# Designing a nanobody against a CdiI C-terminal domain-containing protein

The target, a CdiI C-terminal domain-containing protein from Actinomycetes: MGILSRYAEIVVLARDAKLVMDGLTKPDKSRPWQQSFIPIDDAIFSGAGYEFGSDECYMWIIQFYRNNWQGLLAHLESLPWPRPETVQVLIRDEEDDCFGLWMIYDGKLTEVNLPRTRREVDPRPGYGVLVREDSGISD

The starting nanobody, numbered sequentially along the chain: QVQLVESGGGLVQVGGSLRLSCVVSGSYDDNARMGWYRQAPGKRREMVADILANDEIYYAGSVKGRFTISRDNAKKTSYLQMNNVKPEDTGVYYCRLIWGKLYWGQGTQVTVSS

Computed backbone of the complex, before any changes:
Amino acid sequence: MGILSRYAEIVVLARDAKLVMDGLTKPDKSRPWQQSFIPIDDAIFSGAGYEFGSDECYMWIIQFYRNNWQGLLAHLESLPWPRPETVQVLIRDEEDDCFGLWMIYDGKLTEVNLPRTRREVDPRPGYGVLVREDSGISD
Amino acid sequence: QVQLVESGGGLVQVGGSLRLSCVVSGSYDDNARMGWYRQAPGKRREMVADILANDEIYYAGSVKGRFTISRDNAKKTSYLQMNNVKPEDTGVYYCRLIWGKLYWGQGTQVTVSS
Repeated sequence: MGILSRYAEIVVLARDAKLVMDGLTKPDKSRPWQQSFIPIDDAIFSGAGYEFGSDECYMWIIQFYRNNWQGLLAHLESLPWPRPETVQVLIRDEEDDCFGLWMIYDGKLTEVNLPRTRREVDPRPGYGVLVREDSGISD
Repeated sequence: QVQLVESGGGLVQVGGSLRLSCVVSGSYDDNARMGWYRQAPGKRREMVADILANDEIYYAGSVKGRFTISRDNAKKTSYLQMNNVKPEDTGVYYCRLIWGKLYWGQGTQVTVSS
């Protein structure tokens, strides 16, 4: 397998974040990444759209075909989150065994250690590969 | 607010060619991400081709070299040129646009016959 593609999905969960995230749902040539977040909101379930004026969107997803999302985490860290303690960023990279999790501590978007996983050094660009550790427990 | 209408589907012989069009109406920027997806009966909708805002293009492995996605921003239209079609290309083809949220067209049927 070459380095031609490295599919990744990044999910952002946050409360009261519609205004912060709205600018990220449309492409912007000034950013190094060209993909846009897709909001998951109550319109998906109701079919009515946003007629009630509710800010109930808690989830946004963005998809990348290769490791070209450099700068995205730093950008998310920099945003004026109304409730930074509610921000969770999940990254699913096709090389990973599971999703990685980042949360905001003291204004820094920091990877949270997940049980039975570790972040291996990866010679390719990015944050390395998250792997499931062998527990030694038989099936 | 944004609507997508696919056209150009129909019956095509194995090895033949077909060109699908997706006309987009409504307010969006020329930088919108555009793509084509397809769904065969009983299967999940799958990506066929995608054009990003920076004009990078991605294809599903099963269609690379045979299909070409393009867009004409002046006409607000996305195209999918399908060459050397195979029976497994049969399905409903959907245009997709991402601008503020995700928009789908109603789909156009493509049937490949031997």

All structures and binding outcomes here are computational predictions, not measurements.

## Round 1: W99E

The starting design is the first parent, meaning the best design so far. Its CDR3 residue Trp99 rests against target Lys26 and Pro27. W99E appears to impair binding severely, leaving no reliable pose. A nearby lysine might seem to invite glutamate, but the lost aromatic surface probably matters more.

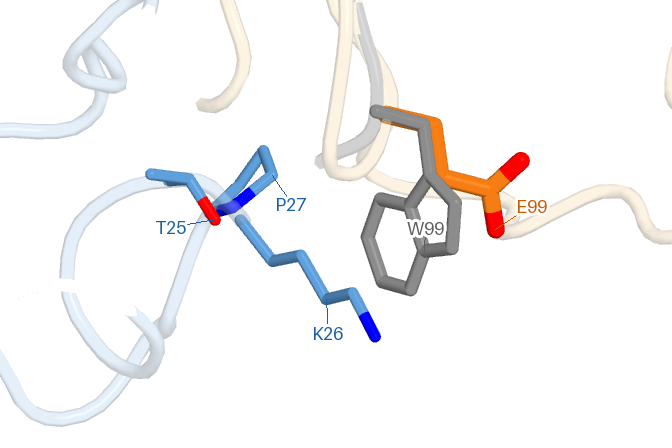
W99E overlaid on the parent's pose near target Thr25, Lys26 and Pro27, with the old side chain gray, the new one orange and target residues blue. These views use one predicted model apiece and draw its polar contacts as dashes; some don't hold up in repeat predictions, and the text doesn't count them.

## Round 2: D50S and L102S

Binder Asp50 touches and hydrogen-bonds to target Tyr65, while Leu102 lies against target Ile38. The predicted interface with D50S and L102S is far worse than the parent's, and the binder cannot be placed with confidence. Serine may be too short for either role, though the two effects cannot be separated.

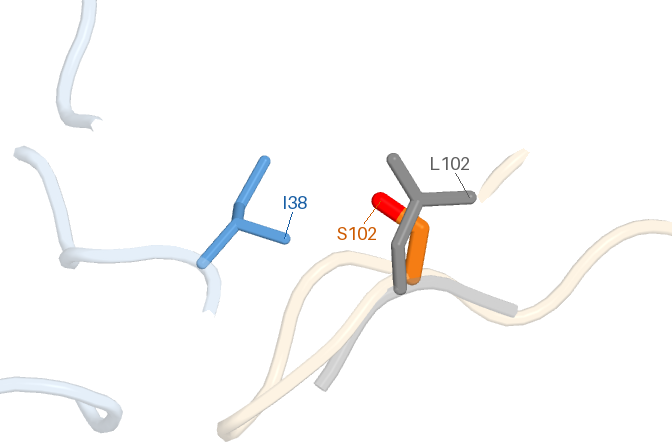
L102S overlaid on the parent's pose beside target Ile38.

## Round 3: I57Y

Binder Ile57, in CDR2, has no consistent contact with the target. With I57Y in place, the binder is predicted to underperform the parent badly and has no dependable pose. The contacts do not explain this, although a bulkier residue might disturb CDR2 itself.

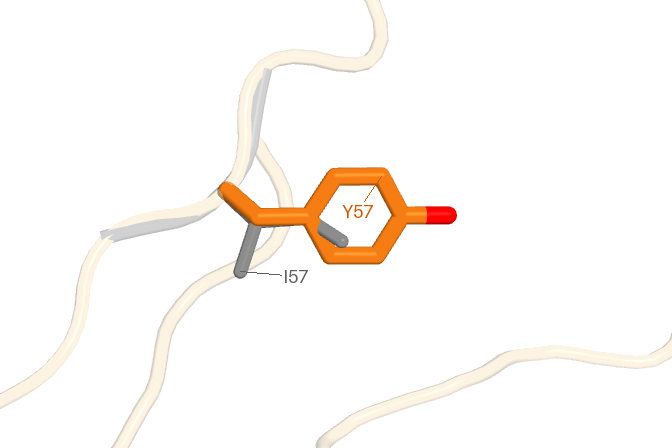
I57Y overlaid on the parent's pose, with no target residue close enough to draw.

## Round 4: L52T and Y58F

Binder Leu52 touches target Gln35 and Tyr65, and Tyr58 also leans on Tyr65. The L52T, Y58F variant is expected to bind much less tightly than the parent, with no settled pose. One replacement removes nonpolar bulk and the other a hydroxyl, and either loss could be responsible.

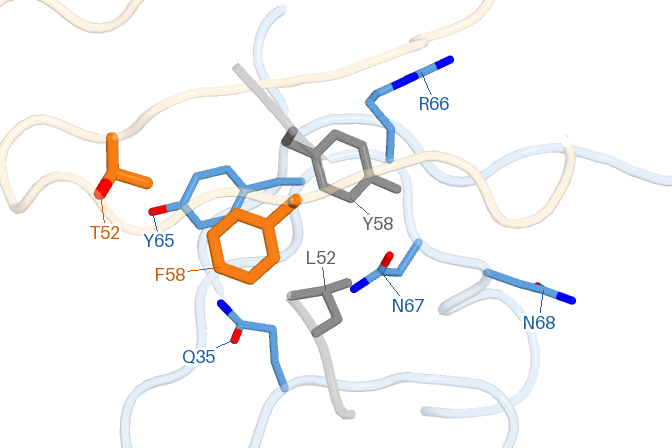
Y58F and L52T with target Gln35, Tyr65, Arg66 and Asn68.

## Round 5: N31Y, N54Q and W99D

Binder Asn31 hydrogen-bonds to target Lys29, Asn54 touches target Gln34, and Trp99 covers target Lys26 and Pro27. Together, N31Y, N54Q and W99D appear to weaken binding greatly, and the pose becomes uncertain. Another acid at position 99 echoes round 1, but the other replacements may contribute.

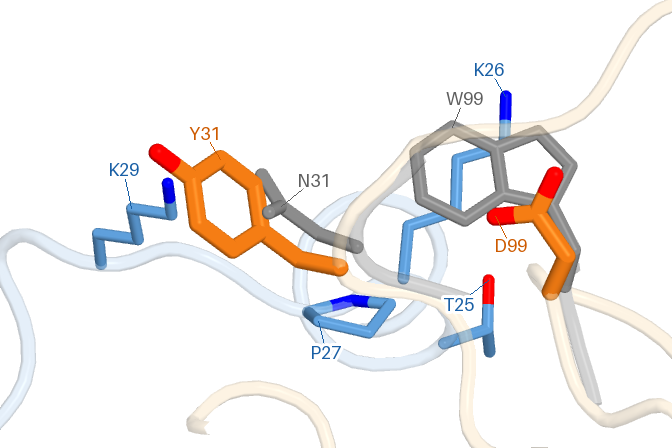
W99D and N31Y overlaid on the parent's pose near target Lys26, Pro27 and Lys29.

## Round 6: W99Y and K101G

Binder Trp99 sits on target Lys26 and Pro27, and Lys101 lies against target Pro39. The modelled interface with W99Y and K101G is better than the parent's, so both are carried forward.

Tyr99 keeps both contacts, plausibly because its ring also suits proline and the hydrocarbon part of lysine. Gly101 only grazes target Thr25 and Pro39, and binder Arg33 gains a hydrogen bond to the backbone of target Gln63. This round alone cannot apportion the credit.

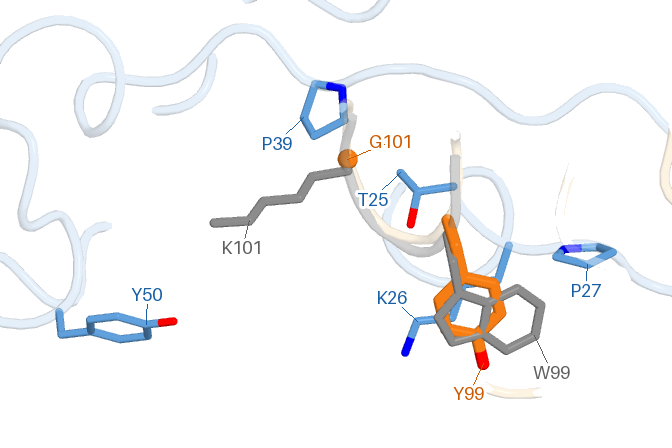
W99Y and K101G with target Thr25, Lys26, Pro27 and Pro39.

## Round 7: R33Q, Y99W and G101R

Binder Arg33 hydrogen-bonds to target Gln63, including its backbone. Tyr99 meets target Lys26 and Pro27, and Gly101 skims target Thr25 and Pro39. With R33Q, Y99W and G101R, the binder is predicted to outperform the parent and takes its place.

Gln33 bonds instead to the backbone of target Ser36, Trp99 retains the ring contacts, and Arg101 packs against Pro39. Binder Leu52 now reaches target Gln34, and Ile98 reaches Ser36. Less favorably, binder Tyr58 loses a hydrogen bond to target Arg66, and binder Lys64 comes near that same positive charge. The added packing may outweigh these costs, but no replacement is isolated.

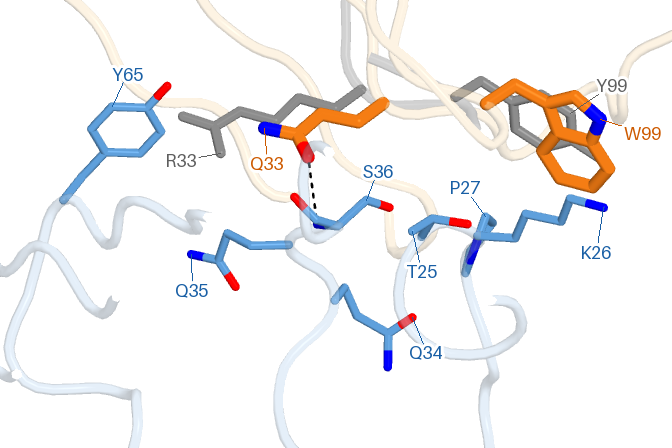
R33Q and Y99W with target Lys26, Pro27, Gln35 and Ser36.

## Round 8: N54M and R101K

Binder Asn54 touches target Gln34, and Arg101 rests on target Pro39. The N54M, R101K variant is predicted to bind far more weakly than the parent and lacks a credible pose. Lysine at 101 worked within the starting pose, so suspicion leans toward nonpolar methionine beside the polar Gln34, without proof.

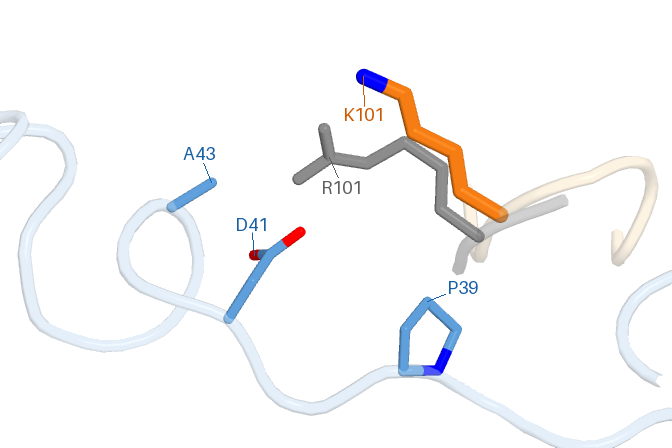
R101K overlaid on the parent's pose near target Pro39, Asp41 and Ala43.

## Round 9: Y59I

Binder Tyr59 makes no lasting contact with the target. Y59I appears to leave binding about the same, and the parent stays. Ile59 is equally uninvolved, which probably explains the tolerance. Binder Lys64 no longer sits near target Arg66, with no evident benefit.

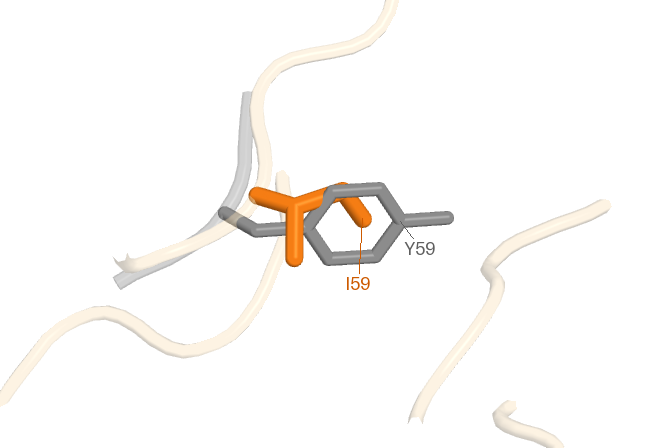
Y59I, with no target residue close enough to draw.

## Round 10: Q33N

Binder Gln33 hydrogen-bonds to the backbone of target Ser36. The computed interface for Q33N is much worse than the parent's.

Asn33 still forms hydrogen bonds, to Ser36 and the backbone of target Gln34. However, binder Asp50 loses its packing against target Tyr65, and Trp99 loses target Pro27. The shorter amide may satisfy its partners only by shifting the binder away from other contacts.

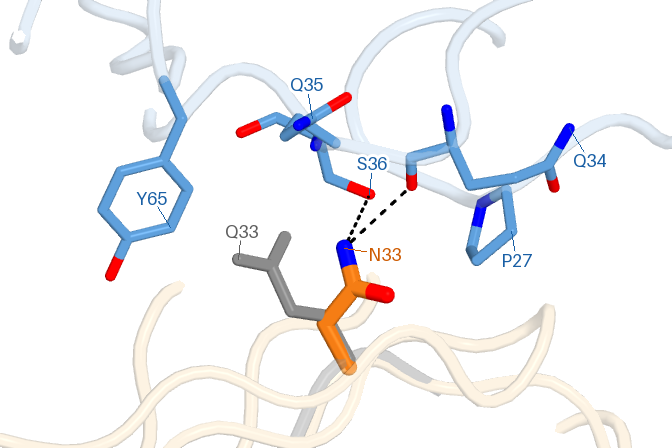
Q33N with target Gln34, Gln35, Ser36 and Tyr65.

## Round 11: L52Y, I98H and L102H

Binder Leu52 packs against target Gln34 and Gln35, Ile98 against target Ser36 and Ile38, and Leu102 against Ile38. With L52Y, I98H and L102H, the binder falls far behind the parent in the prediction, and no clear pose emerges. Polar histidines probably suit the hydrophobic Ile38 poorly, though Tyr52 could also crowd its neighbors.

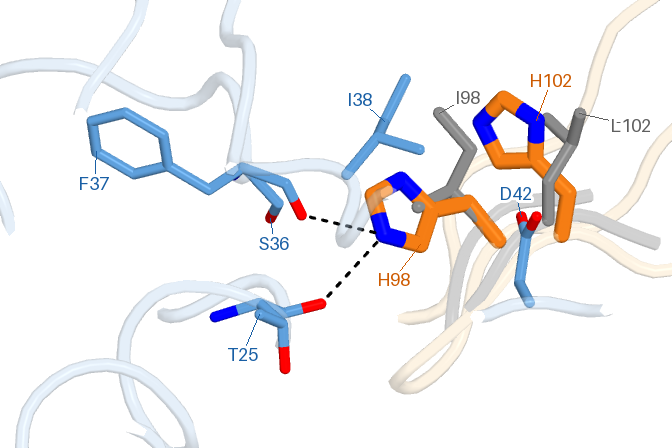
I98H and L102H with target Ser36, Phe37 and Ile38.

## Round 12: W99Y

Binder Trp99 lies against target Lys26 and Pro27. The W99Y variant is predicted to bind more tightly than the parent and becomes the new parent.

Tyr99 preserves both contacts, while binder Asp29 and Asn31 now also touch Pro27. Here the gain belongs to a single replacement. The smaller ring may supply the needed aromatic surface while letting CDR1 close around the proline.

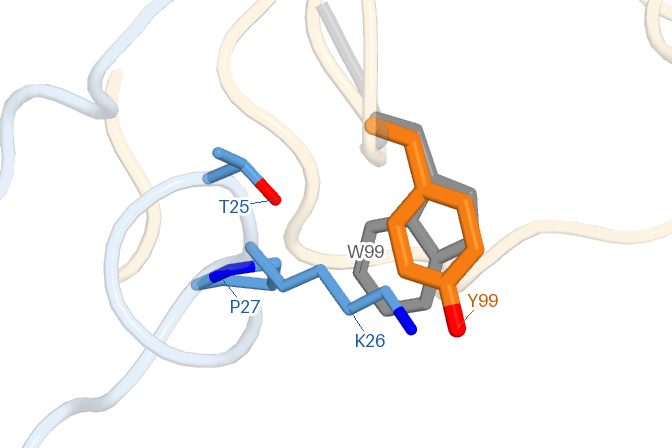
W99Y with target Thr25, Lys26 and Pro27.

## Round 13: N31D

Binder Asn31 touches target Pro27. N31D appears to make little difference to binding and is not kept. Asp31 retains that contact and adds a salt bridge to target Lys29. Such a pair may gain little overall because both charges already interact well with water.

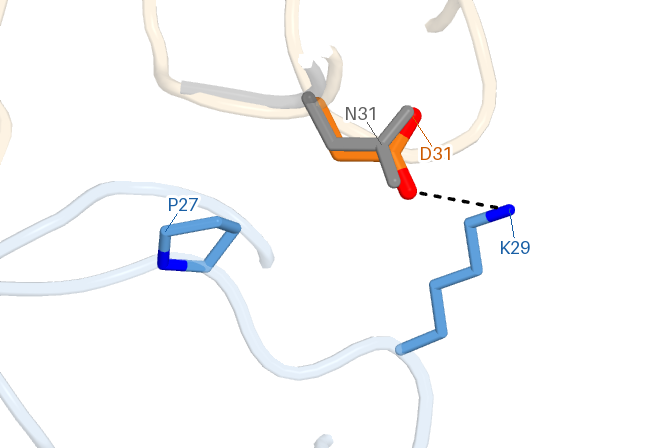
N31D with target Pro27 and Lys29.

## Round 14: A53Y and R101P

Binder Ala53 brushes target Pro27, Lys29 and Gln34, while Arg101 lies on target Pro39. The predicted interface with A53Y and R101P is far poorer than the parent's, with no trustworthy pose. Tyrosine may not fit alanine's space, or proline may distort the CDR3 backbone.

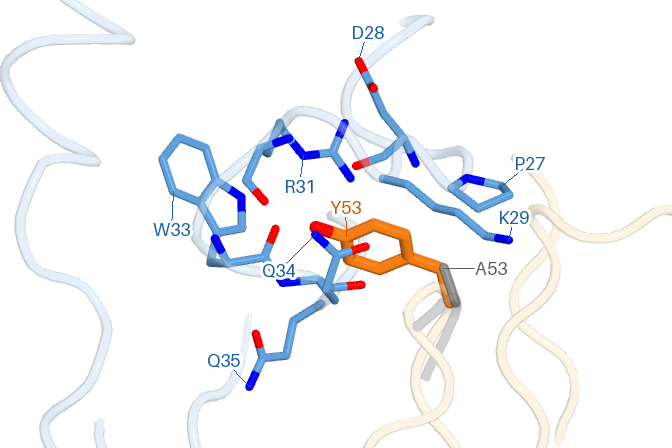
A53Y overlaid on the parent's pose near target Pro27, Lys29 and Gln34.

## Round 15: D50S, R96T and G100N

Binder Asp50 hydrogen-bonds to target Tyr65, which Arg96 contacts only lightly. Gly100 forms a backbone-to-backbone hydrogen bond with target Thr25. With D50S, R96T and G100N, the binder is expected to do far worse than the parent, and its placement is unresolved. Two hydrogen-bonding positions change at once, so either could account for the decline, as could Thr96.

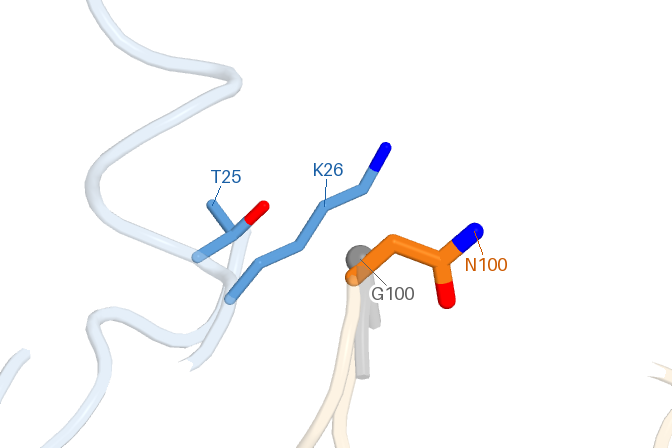
G100N overlaid on the parent's pose near target Thr25 and Lys26.

## Round 16: G100N and L102Y

Binder Gly100 pairs with the backbone of target Thr25, and Leu102 touches target Ile38. The G100N, L102Y variant is predicted to bind much less tightly than the parent, without a convincing pose. The close backbone approach may require glycine, or tyrosine may be too large beside Ile38. Neither is tested alone.

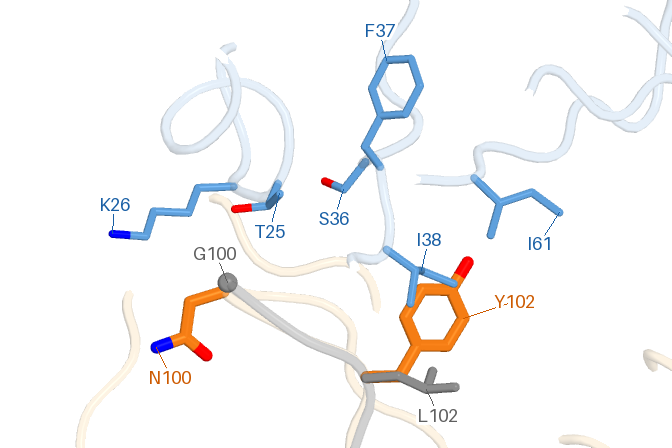
L102Y and G100N overlaid on the parent's pose near target Thr25, Lys26 and Ile38.

## Round 17: I98F

Binder Ile98 packs against target Ser36 and Ile38. I98F appears to harm binding greatly, and no reliable pose remains. Phenylalanine is hydrophobic too, so this site probably depends on isoleucine's compact, branched shape.

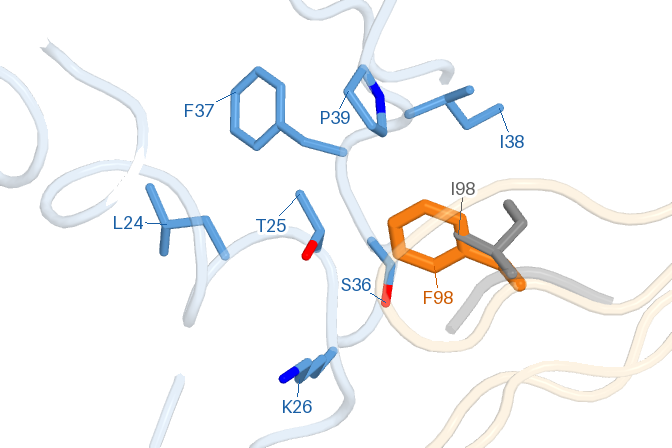
I98F overlaid on the parent's pose near target Ser36, Phe37 and Ile38.

## The final design

The best design comes from round 12 and differs from the start by R33Q, W99Y and K101R. It is predicted to bind far better than the start, with moderate confidence in the modelled interface.

Its sequence: QVQLVESGGGLVQVGGSLRLSCVVSGSYDDNAQMGWYRQAPGKRREMVADILANDEIYYAGSVKGRFTISRDNAKKTSYLQMNNVKPEDTGVYYCRLIYGRLYWGQGTQVTVSS

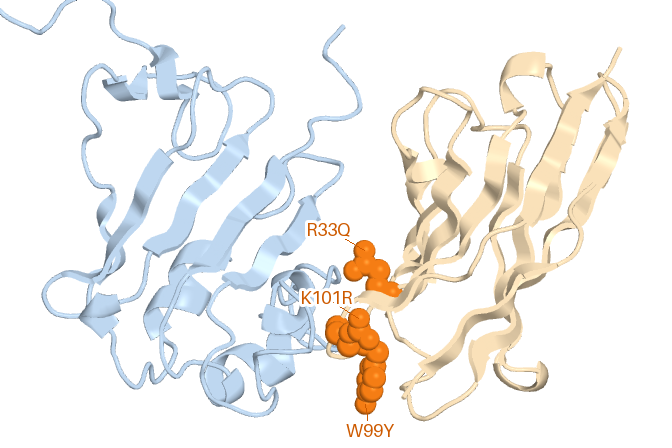
The final complex, with the target pale blue, the binder pale orange and side chains that differ from the start as orange spheres.

## What this target wants from a binder

The predictions favor an aromatic residue at binder position 99 against target Lys26 and Pro27, with tyrosine ahead of tryptophan and acids disfavored. At 33, they prefer glutamine, which reaches the backbone of target Ser36, over the shorter asparagine. At 98, they favor isoleucine over a ring beside target Ile38.

Other preferences are less certain because they rest on combined replacements. The best model keeps Gly100 against the backbone of target Thr25, Arg101 on target Pro39, Leu102 on Ile38, and Leu52 and Asn54 beside target Gln34. It surrounds target Tyr65 with binder Tyr37, Met47, Asp50 and Tyr58, combining packing with hydrogen bonds.

The predictions argue against stripping these contacts or crowding them with larger side chains. They show no clear reward for a salt bridge from position 31. Nor is a position free to vary just because it misses the target: Y59I is tolerated in the models, but I57Y is not.